# A minibinder against a Eubacteriales macro domain-containing protein

The target was a macro domain-containing protein from Eubacteriales.

Target sequence: MIHFTTGNLLNSSAEYLVNAVNCEGIMGKGLAYQFKLKFPKMYEDYRRACKNGTLTIGKLHCYKENNKTIINFPTKDKWTQKSDIKYIITGLNKLVELTKILNIKNIAIPALCCGNGGLNWKIIKLVIINKLTPLKNHIDIFVYEPFC

Starting binder: DDDDDLDEEEEEEEVAAFKQIVIKLDDDAARELFATVSGVVSRRMRRRLRRAYREGIAIGRRRRRARQ

In silico complex, binder last:
């Protein structure tokens, strides 16, 4: 079932947590910074994956720490860039594949293009619904909307 | 104070936001976005988004030609 909610994704009961990242190895602000503080071994592994080129646009990085599996989802290449809707669509296709490979039963997903205001989120929300609806009867999906 | 009237205003805002995104995308990205969002909306909204898509594509192409 797909649930839309608000609050801090890091407090989710879901076993799988998605984190919006860049490909430069920087978790410097907002939710990503909180992920770095809570999951320092995940951050070091993510940083290595960025530096050695195994985490790029269109790929996902996974790391298990503290009984959570963190899925680092690139929404931009460089940390100073704005998120790109093409990267979000590509990443969601990969995320759907990953849910099947790992037999994921529950997952928490952040607002993948936050910071652009409500109207941009409304369009990205439709994209998320389209990509994840085929999973709705097999997986509990918690989509965290932008805080306003 | 009909809920349908409120839904129509929200739909108009969503269509306008979609059009502005399409204007800034290349044709292939815009086509993929339209296909993706039209799969999860009502038939009425799909018609509105298709019109906005066509208009946005035309505007985007004109702006790219003007910058060459």
């Amino acid at each position: 079932m797909i649930h839309f909610t608000t609050g801090n994704l890091l407090n989710s009961s879901a076993e799988y947590l998605v984190n919006a990242v860049n490909c430069e190895g920087i978790m410097g602000k907002g939710l990503a910074y909180q992920f770095k503080l809570k999951f320092p071994k995940m951050y070091e592994d993510y940083r290595r994956a960025c530096k050695n080129g195994t985490l790029t646009i269109g790929k996902l990085h996974c790391y298990k720490e503290n009984n959570k599996t963190i899925i680092n989802f690139p929404t931009k290449d460089k940390w100073t860039q704005k998120s790109d809707i093409k990267y979000i669509i590509t990443g969601l296709n990969k995320l759907v594949e990953l849910t099947k490979i790992l037999n994921i039963k529950n997952i928490a997903i952040p607002a993948l293009c936050c910071g652009n205001g409500g109207l941009n989120w409304k369009i990205i929300k439709l994209v998320i619904i389209n990509k994840l609806t085929p999973l709705k009867n097999h997986i509990d999906i918690f989509v965290y909307e932008p805080f306003c | 104070d009909d809920d349908d009237d409120l839904d129509e205003e929200e739909e108009e805002e969503e269509v306008a936001a979609f059009k502005q995104i399409v204007i800034k995308l290349d044709d292939d990205a815009a086509r993929e976005l339209f296909a993706t969002v039209s799969g999860v909306v009502s038939r009425r909204m799909r018609r509105r988004l298709r019109r906005a898509y066509r208009e946005g594509i035309a505007i985007g192409r004109r702006r790219r030609r003007a910058r060459q």

Every structure and every effect on binding described here was computed, not measured.

## Helix 2 and its neighbors

For Ala29Val + Leu33Lys, the predicted verdict was reduced binding. In the binder's second helix, Ala29 had rested against target Lys86 and Leu33 against target Ile85, but the mutant could not be placed reliably. A charge beside that isoleucine was a plausible liability, though the pair alone could not assign blame.

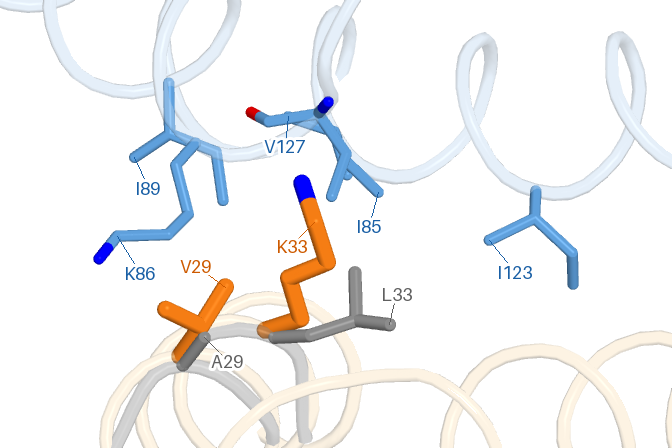
Ala29Val + Leu33Lys laid onto the baseline pose near target Ile85 and Lys86, with old side chains gray, new ones orange and target residues blue. In every panel, a dashed line is a polar contact in that particular model; only those that persist from model to model count as bonds in the text.

Leu33Ser + Val40Gln was modeled next, and it appeared to impair binding. Binder Val40, farther along helix 2, had nestled against target Leu126, Ile129 and Asn130. Both swaps put polar groups where greasy side chains had met the target, which may be why no dependable complex emerged.

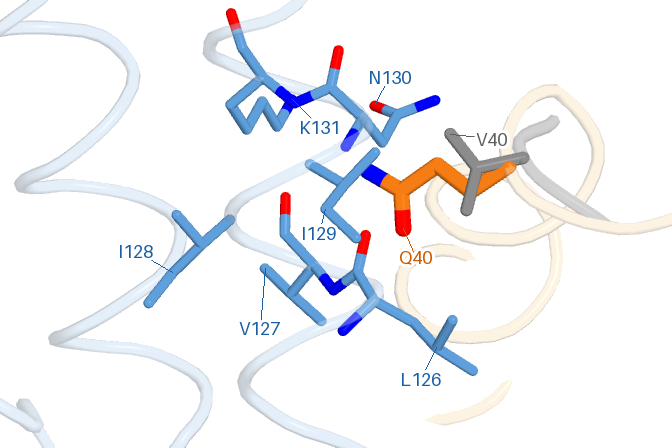
Val40Gln laid onto the baseline pose near target Leu126, Ile129 and Asn130.

Val37Ala was predicted to bind worse than the baseline. This helix 2 valine had leaned on target Leu126, and without it the binder's placement became uncertain. The starting interface apparently could not spare two methyl groups.

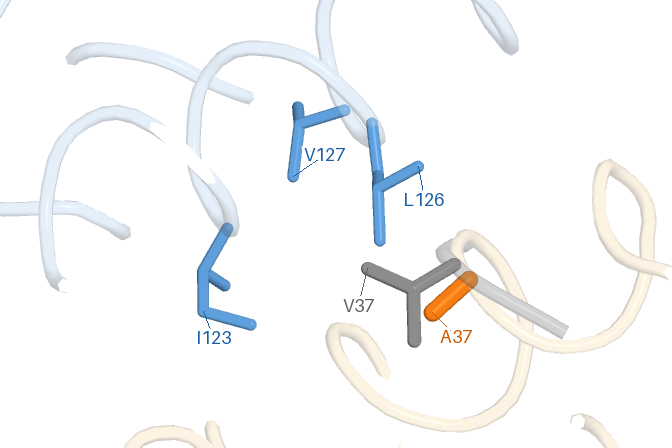
Val37Ala laid onto the baseline pose near target Ile123, Leu126 and Val127.

The computed effect of Leu25Trp + Leu33Trp on binding was detrimental. Binder Leu25, in the loop before helix 2, had shared target Ile85 with Leu33. Tryptophan kept both positions hydrophobic, yet no convincing pose resulted; two indole rings may have been too bulky.

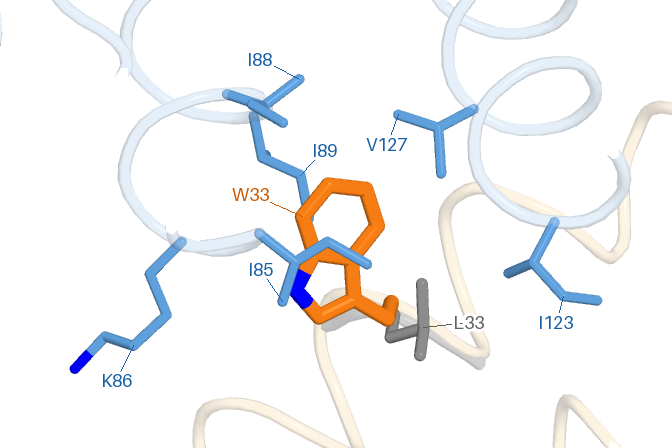
Leu33Trp laid onto the baseline pose near target Ile85, Ile89 and Ile123.

The Ile21Leu + Val40Thr mutant showed a predicted loss of affinity. Ile21, in the binder's first helix, had lain against target Ile123. One swap shifted a branch point, while the other brought a hydroxyl to the site beside target Leu126 and Ile129. Either could have caused the poorly defined docking.

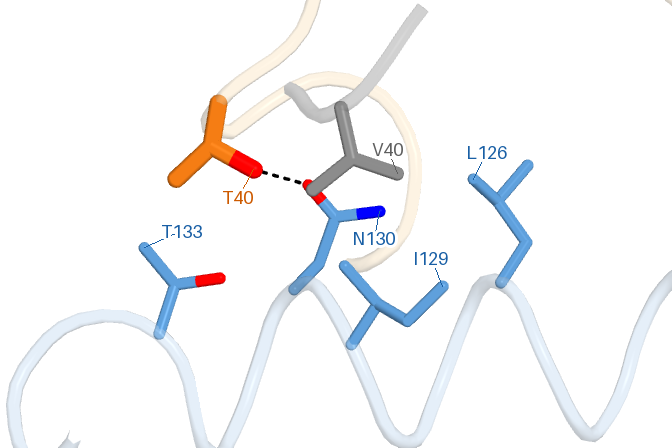
Val40Thr beside target Leu126, Ile129 and Asn130.

With Val41Ile, predicted binding went down. Binder Val41, just past helix 2, had touched target Leu126. Adding one carbon left no trustworthy pose, and the contacts did not explain why.

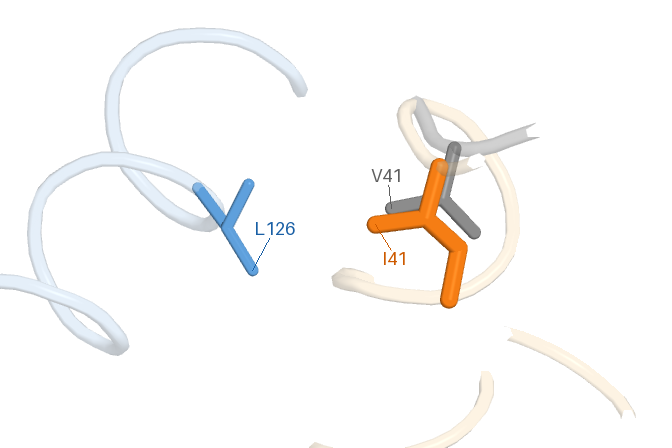
Val41Ile beside target Leu126.

For Leu25Val + Glu32Arg, the computed verdict was weaker binding. The first swap shortened the loop residue covering target Ile85, and the second reversed the charge of a helix 2 residue lying against target Ile89. The binding mode became uncertain, perhaps from lost packing or from an arginine near target Lys86.

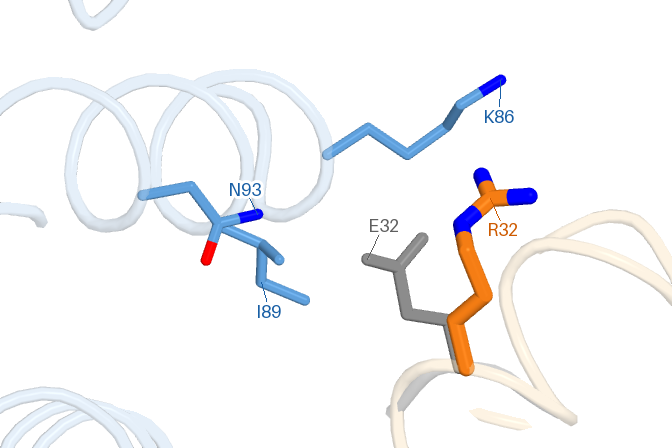
Glu32Arg laid onto the baseline pose near target Lys86, Ile89 and Asn93.

Leu33Lys was then modeled alone, and it appeared to weaken binding. The leucine's contact with target Ile85 gave way to an unreliable pose, so this swap sufficed for a loss without Ala29Val. Since serine and tryptophan had also appeared here in losing mutants, I inferred a preference for a medium-sized aliphatic residue.

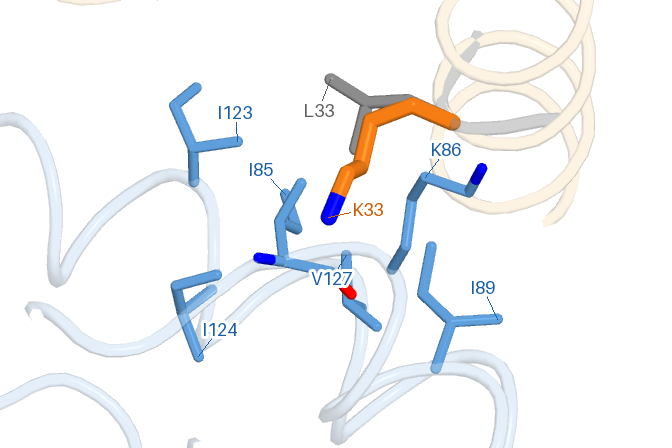
Leu33Lys laid onto the baseline pose near target Ile85, Ile89 and Ile123.

## Helices 1 and 2 along the target's 120s helix

Glu14Gln + Phe18Pro was expected to bind less well than the baseline. In binder helix 1, Glu14 had lain along target Lys122, while Phe18 only grazed target Ile123. The mutant found no secure position. Proline lacks the backbone NH that a helix needs, making it the natural suspect, but it was not tested separately.

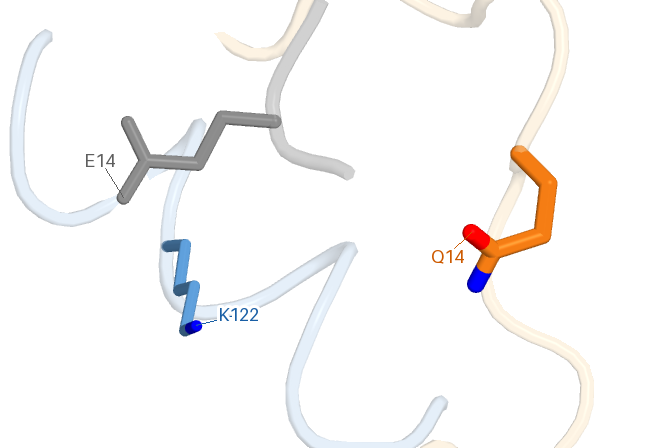
Glu14Gln laid onto the baseline pose near target Lys122.

The predicted effect of Thr36Ile + Val37Ala was strongly favorable, and this mutant became the baseline. Binder Thr36, in helix 2, had contacted target Val127 and Asn130, with a backbone hydrogen bond to the latter. Ile36 kept all of that and also reached target Ile89 and Lys131. Meanwhile, binder Ala37 only brushed target Leu126, and binder Glu32 loosened its contact with target Ile89.

Isoleucine preserved threonine's branched shape while offering more nonpolar surface, apparently enough to bridge two target helices. Because Val37Ala alone had been unfavorable, Ile36 was the likelier source of the gain, although the two swaps may have depended on each other.

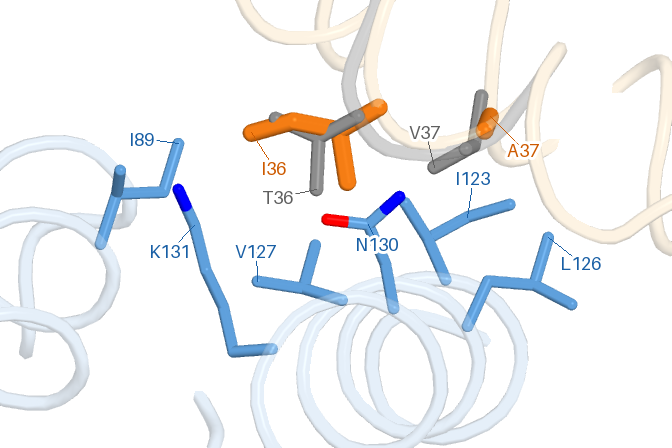
Thr36Ile + Val37Ala beside target Ile89, Leu126, Val127, Asn130 and Lys131.

The Glu14Ile mutant showed a predicted gain in affinity and was carried forward. Like the glutamate, the isoleucine lay against target Lys122, presumably suiting the hydrocarbon stem of the lysine. Nearby in helix 1, binder Ala17 gained a contact with target Ile123 as Phe18 gave one up, suggesting that the helix had settled a little differently.

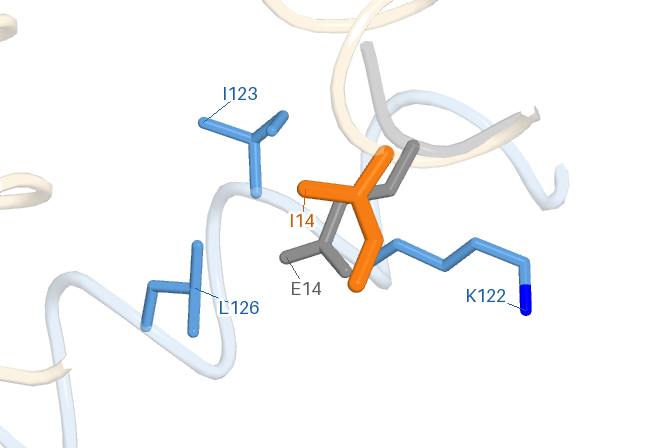
Glu14Ile beside target Lys122, Ile123 and Leu126.

With Phe18Ile + Val40Gly, predicted binding fell sharply. Binder Phe18 had been marginal at target Ile123, whereas Val40 had covered target Leu126, Ile129 and Asn130. Glycine removes that side chain and favors helices poorly, so it was the more probable, though unproven, reason that no credible pose remained.

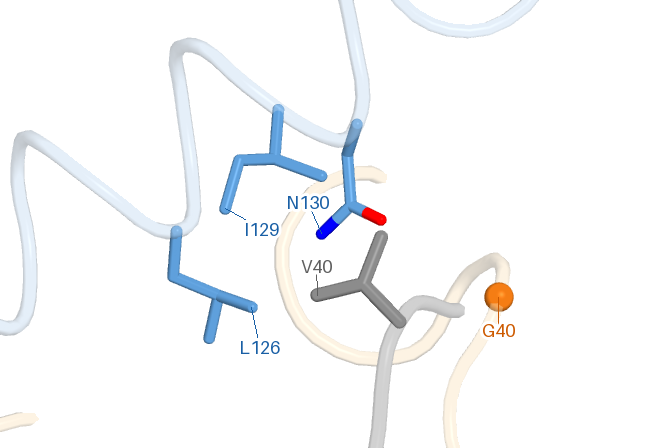
Val40Gly beside target Leu126, Ile129 and Asn130.

For Ala29Asp + Ile36Arg, the predicted verdict was greatly reduced binding. Both swaps put charges on the contact face of helix 2, where Ala29 had met target Lys86 and Ile36 had spanned target Ile89 and Val127. Any attraction between aspartate and lysine did not preserve a well-defined complex. Arginine seemed ill suited to that nonpolar site bordered by target Lys131, though neither swap was isolated.

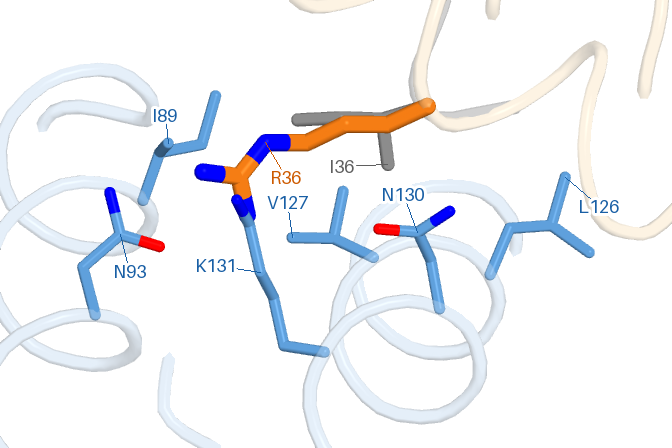
Ile36Arg laid onto the baseline pose near target Ile89, Val127, Asn130 and Lys131.

## The rim and the outlying positions

Arg67Ala, when modeled, appeared to leave binding essentially unaffected, and the baseline was kept. Neither side chain at this position, near the end of binder helix 3, made a lasting target contact, which fit the neutral result.

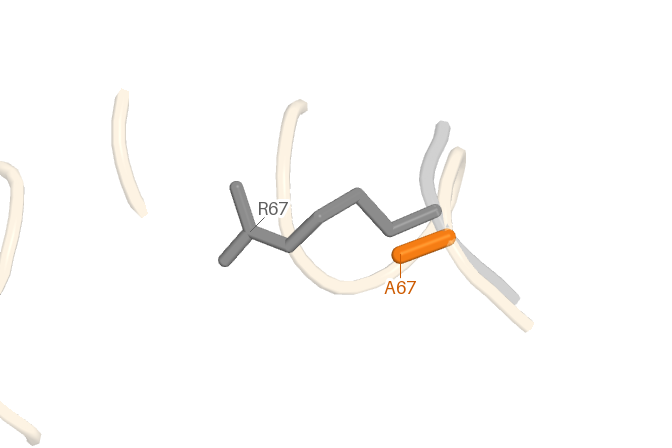
Arg67Ala, with no target residue close enough to be drawn.

Glu32Trp was predicted to bind far worse than the baseline. The glutamate in helix 2 had only skimmed target Ile89, yet with tryptophan the binder could not be positioned with any certainty. The ring may have crowded a site that binder Ile36 already occupied, but the old contact alone did not account for so large a loss.

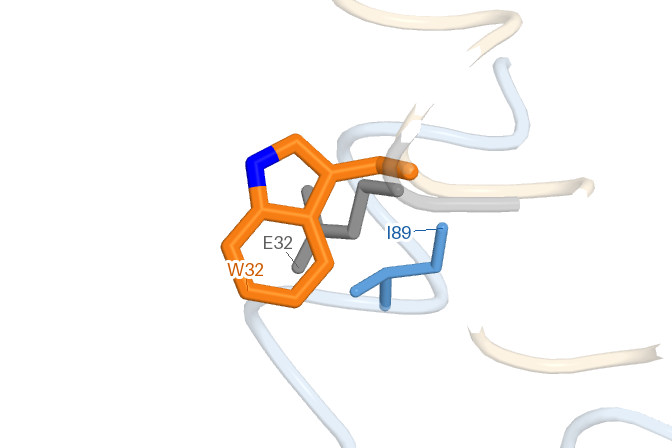
Glu32Trp beside target Ile89.

The computed effect of Asp2Ala + Ile57Val was favorable, and both swaps were kept. Asp2, in the binder's N-terminal loop, had made no persistent contact, whereas Ala2 lightly touched target Leu126 and Ile129. Position 57, in helix 3, had no stable target contact before or after. Removing a charge near those hydrophobic residues might have helped, but so faint a contact was a thin explanation, and neither swap could be credited alone.

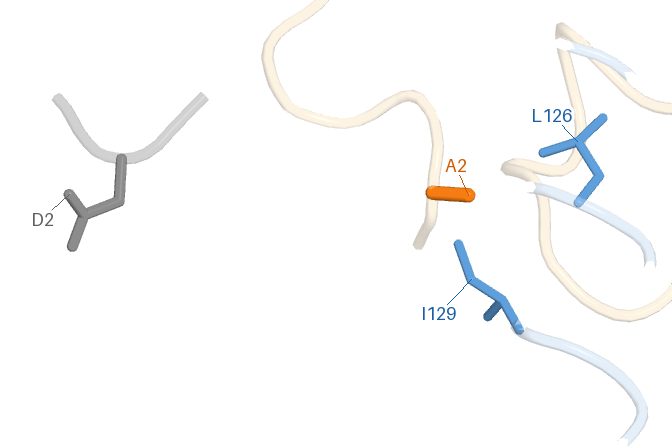
Asp2Ala near target Leu126 and Ile129, with the old binder laid onto the new pose.

## What this target wants from a binder

The best design carried Asp2Ala + Glu14Ile + Thr36Ile + Val37Ala + Ile57Val. It was predicted to bind far better than the starting design, with a confidently modeled interface.

Best binder: DADDDLDEEEEEEIVAAFKQIVIKLDDDAARELFAIASGVVSRRMRRRLRRAYREGVAIGRRRRRARQ

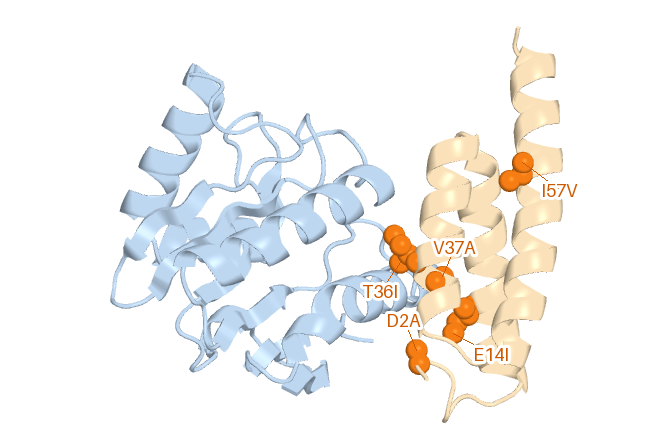
The whole final complex, with the target pale blue, the binder pale orange and side chains that differ from the start as orange spheres.

The predictions favored aliphatic side chains fitted closely to the target's helical surface at Ile85, Ile89 and Leu119 through Lys131. Binder helix 2 carried much of this: Leu33 against target Ile85 and Ile123, Ile36 between target Ile89 and Val127 with its backbone hydrogen bond to Asn130, and Val40 against target Leu126, Ile129 and Asn130. Ala37 was favored only in company with Ile36. Binder Leu25, Ala29 and Val41 extended the patch to target Ile85, Lys86 and Leu126, respectively.

Along helix 1, the favored design set a small Ala17 against target Leu119 and Ile123, with Ile21 also on Ile123. Target Lys122 took two kinds of partner, nonpolar packing from binder Ile14 and a salt bridge from binder Glu13.

The predictions argued most directly against lysine at binder position 33, tryptophan at 32, isoleucine at 41 and alanine at 37 while Thr36 remained. Paired swaps also cautioned, less conclusively, against charges at 29 and 36, polar residues or glycine at 40, tryptophans at 25 and 33, and proline in helix 1. The modeled surface favored hydrophobic groups of well-matched size over added bulk.